# Shaping a minibinder for NADH-quinone oxidoreductase subunit E

The starting design is a helical minibinder of 85 residues that lays its fourth helix, with support from its third, against NADH-quinone oxidoreductase subunit E from Parvularculaceae.

Target sequence: MTLASIIEPYVGKTGGLISALHAVQKEHGFLPEDTEAVAADVFNLTRAEVKGVISFYHDFKRAPQGETVVRVCAAEACQATGGRALVAALEKKFALKMGDTSASKDLTLEPVYCLGLCSCAPSAMVGDRLVARANADKIGAVVEKTKKERAS

Starting binder: SILRRLEKIFEKNPKKFYEMFLRFFYSYVYANAGRSRKLRRELFRMLRRLRRLIARPGLSKESKAYVYDLIFIVVRRIRRIEAAQ

Folding the sequences together gives this model.
Amino acid sequence: MTLASIIEPYVGKTGGLISALHAVQKEHGFLPEDTEAVAADVFNLTRAEVKGVISFYHDFKRAPQGETVVRVCAAEACQATGGRALVAALEKKFALKMGDTSASKDLTLEPVYCLGLCSCAPSAMVGDRLVARANADKIGAVVEKTKKERAS
Amino acid sequence: SILRRLEKIFEKNPKKFYEMFLRFFYSYVYANAGRSRKLRRELFRMLRRLRRLIARPGLSKESKAYVYDLIFIVVRRIRRIEAAQ
Repeated sequence: MTLASIIEPYVGKTGGLISALHAVQKEHGFLPEDTEAVAADVFNLTRAEVKGVISFYHDFKRAPQGETVVRVCAAEACQATGGRALVAALEKKFALKMGDTSASKDLTLEPVYCLGLCSCAPSAMVGDRLVARANADKIGAVVEKTKKERAS
Repeated sequence: SILRRLEKIFEKNPKKFYEMFLRFFYSYVYANAGRSRKLRRELFRMLRRLRRLIARPGLSKESKAYVYDLIFIVVRRIRRIEAAQ
């Protein structure tokens, strides 16, 4: 499906821009490079307006993700309870910086901003699995389990 | 706070929540024109609460649409403030 064909049905609808961007991300797994231009044209907005939504909303991806995605809570409460140290440990463990995907495309490490659900900080997600009171060893174990399940 | 009170309305009547949120938003922005730090801080608070609402399970498409529209409106205002700095 073209970007335009995904986006056009949302014109004139309440919350249409963000709904359209979610539909693009659902279809492709990320927002392709020309998404801003197509959305701006279709919604009669500037590219800067669309870019502002993409960059400030934080839910959107601009590149393909690795097969396994590790998300680390960057919310203020999680950072205060050891989240910064967890990020450092994960970057060392996976030889990746926060926001990067491995060269083999098997792993992405990225921040996530939890809203009111992070009562067991520091927390992380591996795929859709929550890891409460996370440390690098727990996260590593869940990553390996996820890889084995995918290979079988 | 007013935002907490509005959130109670959301579950019962998302359209009314949307309309009341917009009235609060525009009133606050108008009342705090020229107070960029104070305004920006409140806009991020509004955004944080809207993100919490959209993350709730079981939301209808209509409820999501209202929240998505409010997020767009709040983000546009934040960007406008930052561009003026």

In the middle of helix 4, the binder's Ile71, Phe72 and Val75 cover a largely hydrophobic target surface made of Leu17, Ile18, Leu45, Gly52, Val53, Phe56 and Tyr57. On one side, binder Tyr68 and Asp69 meet the target loop around Gly15. On the other, binder Arg76 forms a salt bridge with target Glu49.

All structures and outcomes here are computed: a model's rating of the interface, not an experiment, settles each comparison. Each step makes replacements in the template, meaning the best design so far.

## 1. R52Q and I54M

What happens when R52Q removes a charge from helix 3 and I54M swaps a branched side chain for a flexible one?

Prediction: The pair scores far below the template. Binder Arg52 only grazes target Leu115, as Ile54 does target Tyr57, yet the variant cannot be placed reliably. Such light contacts do not explain the drop, and neither replacement can be blamed alone. Both are discarded.

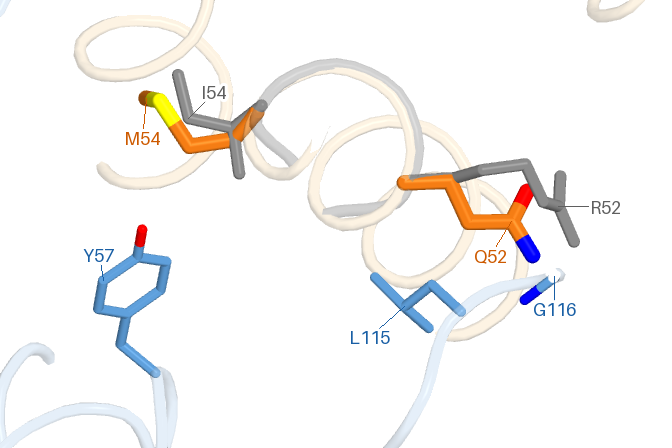
R52Q and I54M, with old side chains in gray, new ones in orange, and target Tyr57, Leu115 and Gly116 in blue. Each close-up shows one of several predicted models, with close polar atoms joined by dashes; a bond that most other predictions lack is treated as absent in the text.

## 2. Y68D

How does the design fare when Y68D puts a short acid in place of an aromatic ring on helix 4?

Prediction: It comes out far behind, and the template stands. Tyr68 rests against target Gly15, Ile18, Ser19 and His22, while the variant has no dependable pose. Losing the ring's broad coverage is a plausible cause in this sequence.

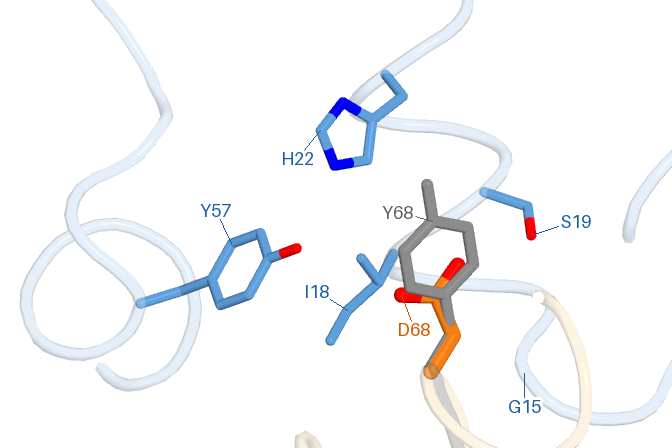
Y68D beside target Gly15, Ile18, Ser19, His22 and Tyr57.

## 3. D69N

What does D69N do, turning the neighboring acid into an amide of similar size?

Prediction: The variant falls far below the template and is set aside. Asp69 touches target Thr14 and Gly15 and hydrogen-bonds to the Gly15 backbone. With asparagine, the binder's placement becomes uncertain. A carboxylate accepts hydrogen bonds more strongly than an amide, which may matter at this loop.

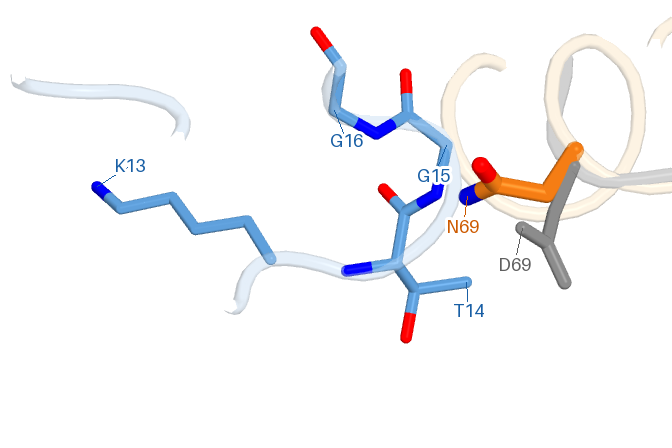
D69N next to target Lys13, Thr14, Gly15 and Gly16.

## 4. R79Y

Farther along helix 4, what comes of trading a positive charge for a ring with R79Y?

Prediction: The two designs finish about level, so the template keeps arginine. Tyr79 retains the contacts with target Gly52 and Phe56 and adds Ala48. Neither the charge nor the extra contact appears decisive.

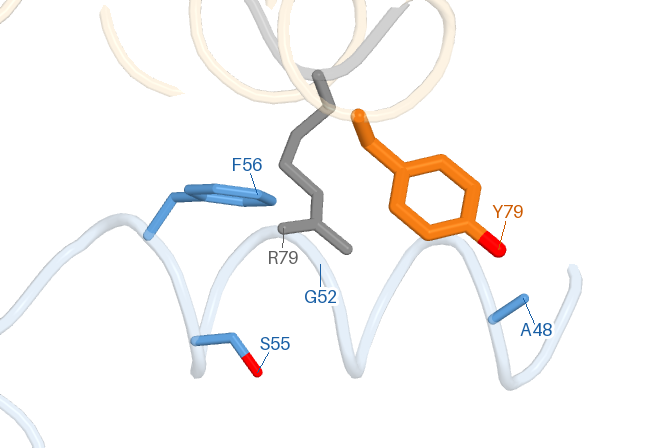
R79Y with target Ala48, Gly52, Ser55 and Phe56.

## 5. I78W

How does helix 4 take the much bulkier side chain introduced by I78W?

Prediction: This design comes out ahead and becomes the template. Ile78 lies against target Phe56, whereas Trp78 has no lasting contact with the target. Elsewhere, binder Arg51 gains a hydrogen bond to target His58, and binder Arg79 loses touch with Phe56. The benefit may be indirect, through a shift in how the binder sits, since tryptophan's own contacts cannot explain it.

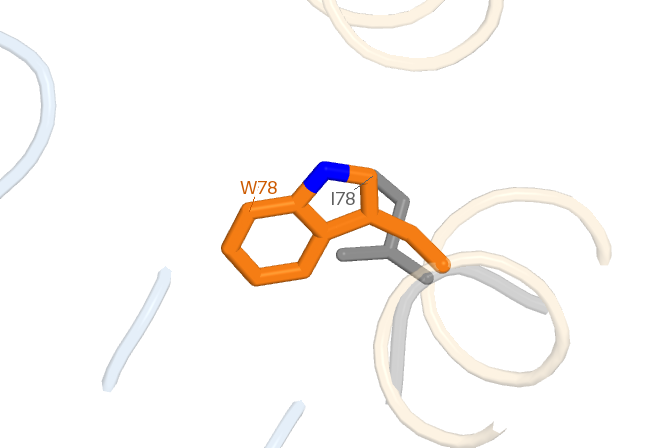
I78W on the binder, with no target residue near enough to draw.

## 6. Y68D and D69E

What follows when Y68D is combined with D69E, placing two acids side by side on helix 4?

Prediction: Together they score above the template, and both carry forward. Tyr68, which in this template also hydrogen-bonds to target His22, gives way to an aspartate that drops the contacts with Gly15, Ser19 and His22, keeps Ile18 and hydrogen-bonds to target Tyr57. Glu69 preserves the contact with target Thr14 and the bond to the Gly15 backbone.

Nearby packing adjusts too: binder Ile71 exchanges target Ile18 for Phe56, Val75 gains target Gly52, and Arg76 gains target Leu45. Y68D alone falls far behind in step 2, so context matters. The longer Glu69 may hold the loop while letting Asp68 reach Tyr57, but D69E is not tested alone, and Trp78 is now present as well.

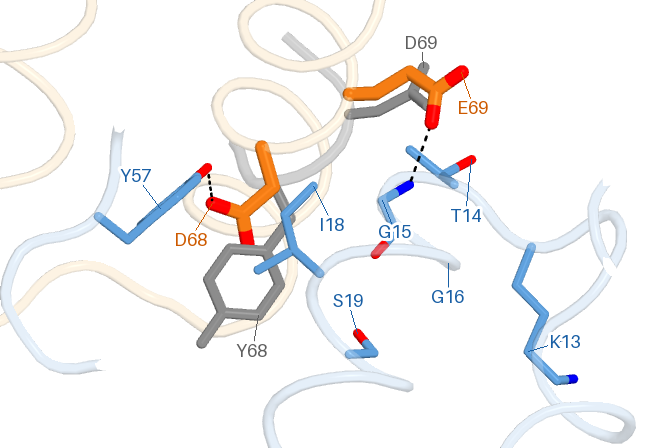
Y68D and D69E among target Thr14, Gly15, Ile18, Ser19 and Tyr57.

## 7. I71W

What is the effect of a tryptophan in the middle of helix 4's contact face, as in I71W?

Prediction: It lands far behind, and isoleucine stays. Ile71 nestles against the rings of target Phe56 and Tyr57, and no trustworthy pose emerges with Trp71. The indole is probably too large for this spot.

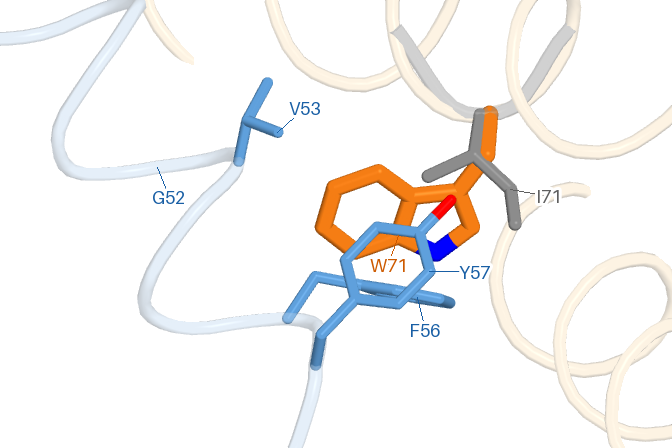
I71W facing target Gly52, Val53, Phe56 and Tyr57.

## 8. V75A

One helical turn along, how does trimming a side chain with V75A play out?

Prediction: Alanine scores far below valine and is dropped. Val75 sits on target Gly52 and Val53, while the variant finds no convincing position. Because glycine has no side chain, the binder likely has to supply the bulk here, and a lone methyl group offers little.

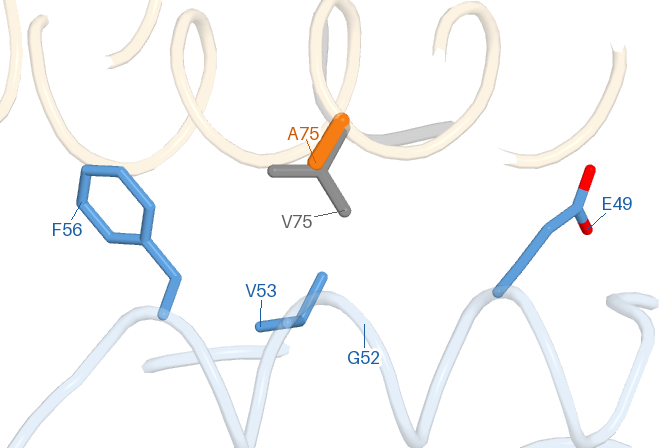
V75A opposite target Glu49, Gly52, Val53 and Phe56.

## 9. R51K

On helix 3, does it matter that R51K exchanges one positive side chain for another?

Prediction: Lysine comes out behind, leaving the template unchanged. Arg51 leans on target Phe56 and hydrogen-bonds to both its backbone and target His58. Lys51 keeps the packing and the His58 bond but loses the backbone bond, and binder Arg79 parts from target Ala48. Arginine's broad guanidinium group seems better able to bridge these partners.

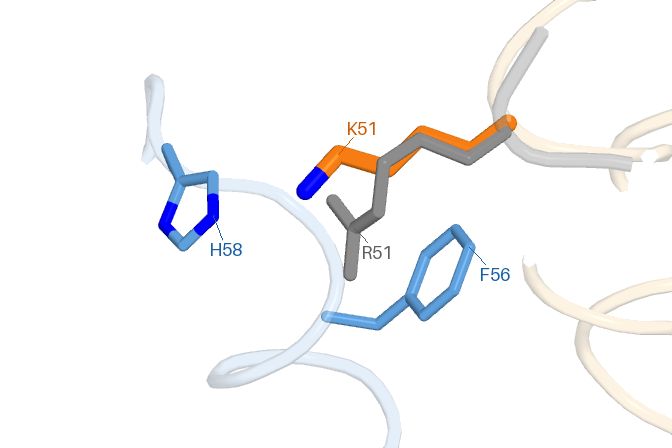
R51K alongside target Phe56 and His58.

## 10. D68T

Where does D68T, which puts a small neutral hydroxyl side chain on helix 4, leave the design?

Prediction: It ends up far below the template, so Asp68 remains. Aspartate touches target Ile18 and hydrogen-bonds to Tyr57, whereas the threonine variant cannot be positioned with confidence. Threonine may lack the reach or charge for that bond while offering none of tyrosine's broad packing.

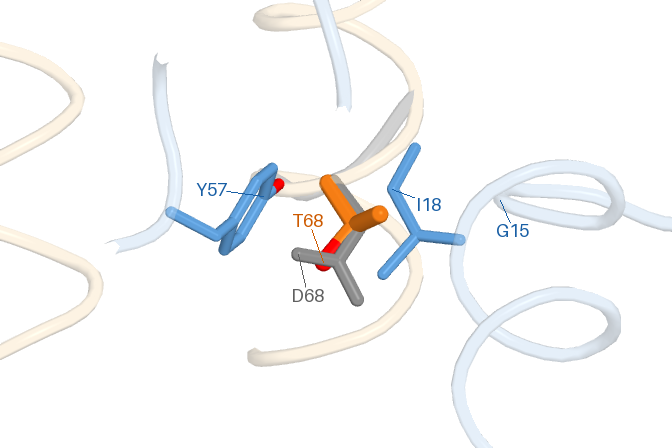
D68T near target Gly15, Ile18 and Tyr57.

## 11. R51M

What if R51M makes the long side chain on helix 3 nonpolar?

Prediction: Methionine scores below arginine and is not kept. It still lies against target Phe56 but makes neither of arginine's hydrogen bonds, and binder Arg79 loses target Ala48 and Glu49. Taken with the lysine result, this suggests that packing is only part of what Arg51 contributes.

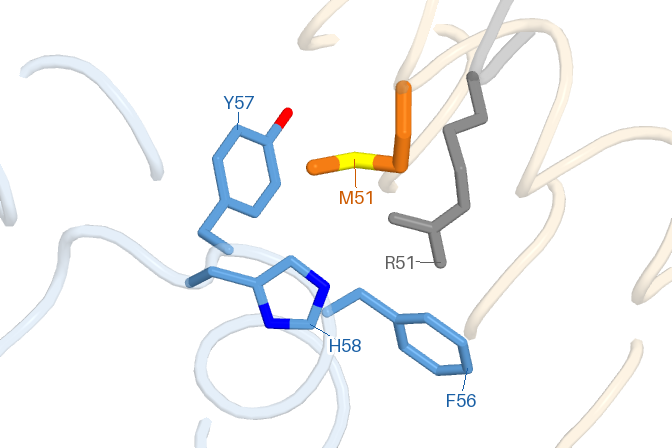
R51M with target Phe56, Tyr57 and His58.

## 12. V75I

How does the center of the interface respond when V75I adds a carbon to a branched side chain?

Prediction: The variant moves ahead and is the new template. Ile75 keeps valine's contacts with target Gly52 and Val53 and also reaches Phe56. The order of alanine, valine and isoleucine suggests that, over this size range, fuller hydrophobic packing helps.

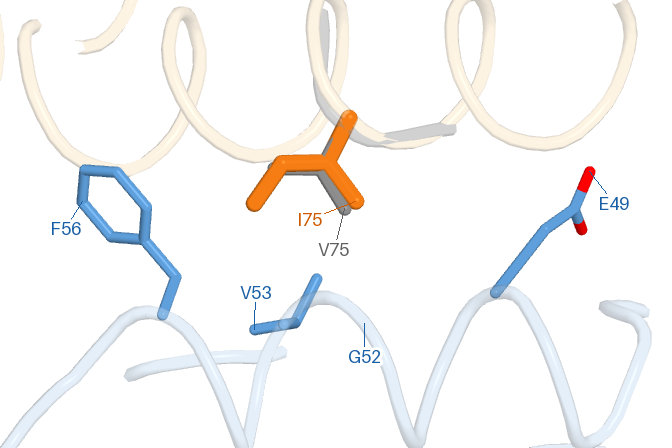
V75I against target Glu49, Gly52, Val53 and Phe56.

## 13. G34R

Does G34R, which places an arginine in a binder loop, make any difference?

Prediction: It comes out behind, and glycine is retained. Neither residue contacts the target consistently, although binder Arg79 loses its packing and backbone hydrogen bond with target Ala48. Local contacts offer no explanation. Perhaps glycine's flexibility helps the loop set the helices in place.

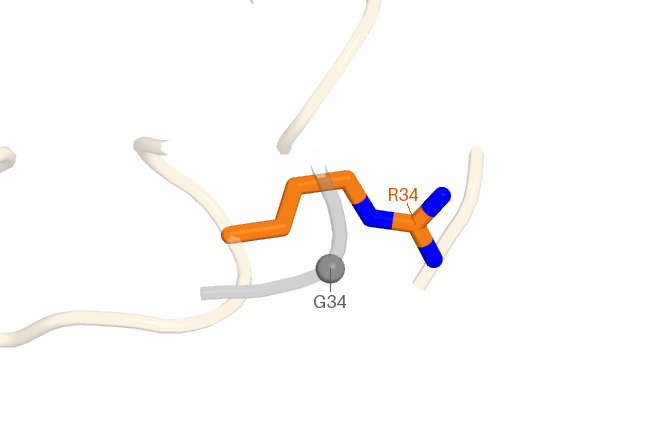
G34R on the binder, with no target residue within drawing range.

## 14. R79T

What results when R79T puts a short, neutral side chain toward the end of helix 4?

Prediction: Threonine scores above arginine and joins the template. Arg79 by now touches target Ala48 and Glu49 and hydrogen-bonds to the Ala48 backbone. Thr79 keeps both neighbors without that bond. A compact residue may cover this edge at less cost in lost flexibility, which would also fit the absence of a gain from bulky tyrosine on the earlier template.

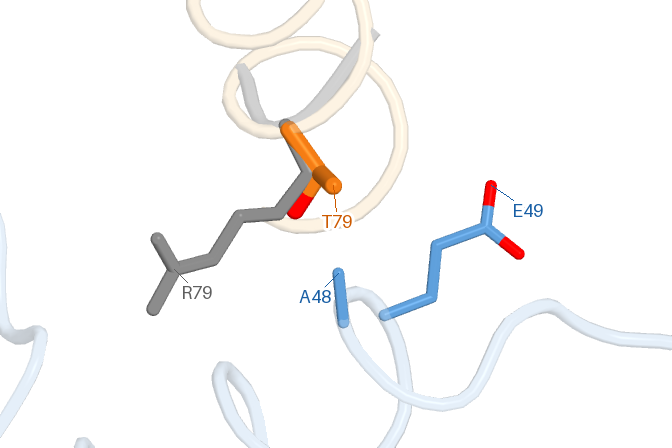
R79T beside target Ala48 and Glu49.

## 15. D68E

How does D68E fare, keeping the charge on helix 4 while lengthening the side chain?

Prediction: Glutamate falls far behind, so aspartate stays. Glu68 still touches target Ile18 but hydrogen-bonds to Ser19 instead of Tyr57. Binder Ile71 regains target Ile18, and Arg76 loses target Leu45. The extra length apparently redirects the acid and shifts the helix, so charge alone is not enough.

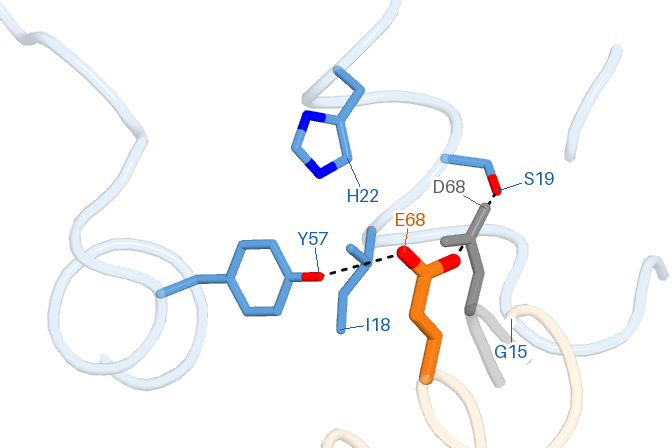
D68E amid target Gly15, Ile18, Ser19, His22 and Tyr57.

## 16. E69L and E82P

What happens when E69L and E82P replace two acids on helix 4 with leucine and proline?

Prediction: The pair scores far below the template and is discarded. Glu69 touches target Thr14 and bonds to the Gly15 backbone, Glu82 has no regular target partner, and the variant yields no reliable pose. Leucine's side chain cannot form that bond, and proline can disrupt a helix, so either or both could be responsible.

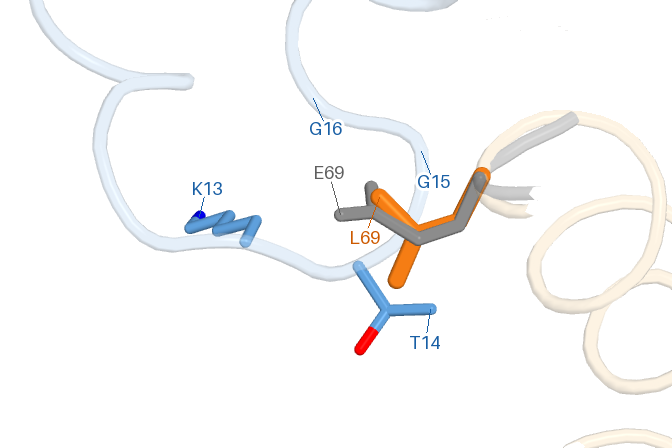
E69L by target Lys13, Thr14, Gly15 and Gly16.

## What this target wants from a binder

The best design overall is the template from step 14. It carries Y68D, D69E, V75I, I78W and R79T, comes out far ahead of the start in the prediction, and has a confidently modelled interface.

Final binder: SILRRLEKIFEKNPKKFYEMFLRFFYSYVYANAGRSRKLRRELFRMLRRLRRLIARPGLSKESKAYVDELIFIVIRRWTRIEAAQ

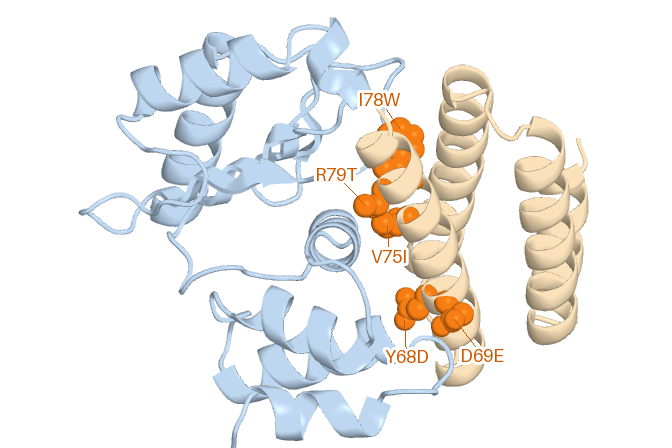
The whole final complex, with the target in pale blue, the binder in pale orange and side chains that differ from the start as orange spheres.

The predictions favor a closely fitted hydrophobic center on helix 4, with Ile71 against target Phe56 and Tyr57, and Ile75 across target Gly52, Val53 and Phe56. Binder Phe72 covers target Leu17 and Leu45, and Arg76 pairs with target Glu49, though neither position is varied.

Around that center, they favor polar groups with a particular reach. These are Asp68 bonding to target Tyr57, accompanied by Glu69 at the target's Gly15 backbone, and Arg51 bridging the target's Phe56 backbone and His58. Compact threonine suits binder position 79, while Trp78 and Gly34 are preferred for reasons that direct contacts do not reveal.

In the binder, the predictions argue against tryptophan at 71, alanine at 75, lysine or methionine at 51, and removing the acid at 69. They also disfavor threonine or glutamate at 68, as well as aspartate introduced there on its own. Even a conservative replacement deserves a check against its neighbors, because a single added carbon can change which target residue a side chain is predicted to meet.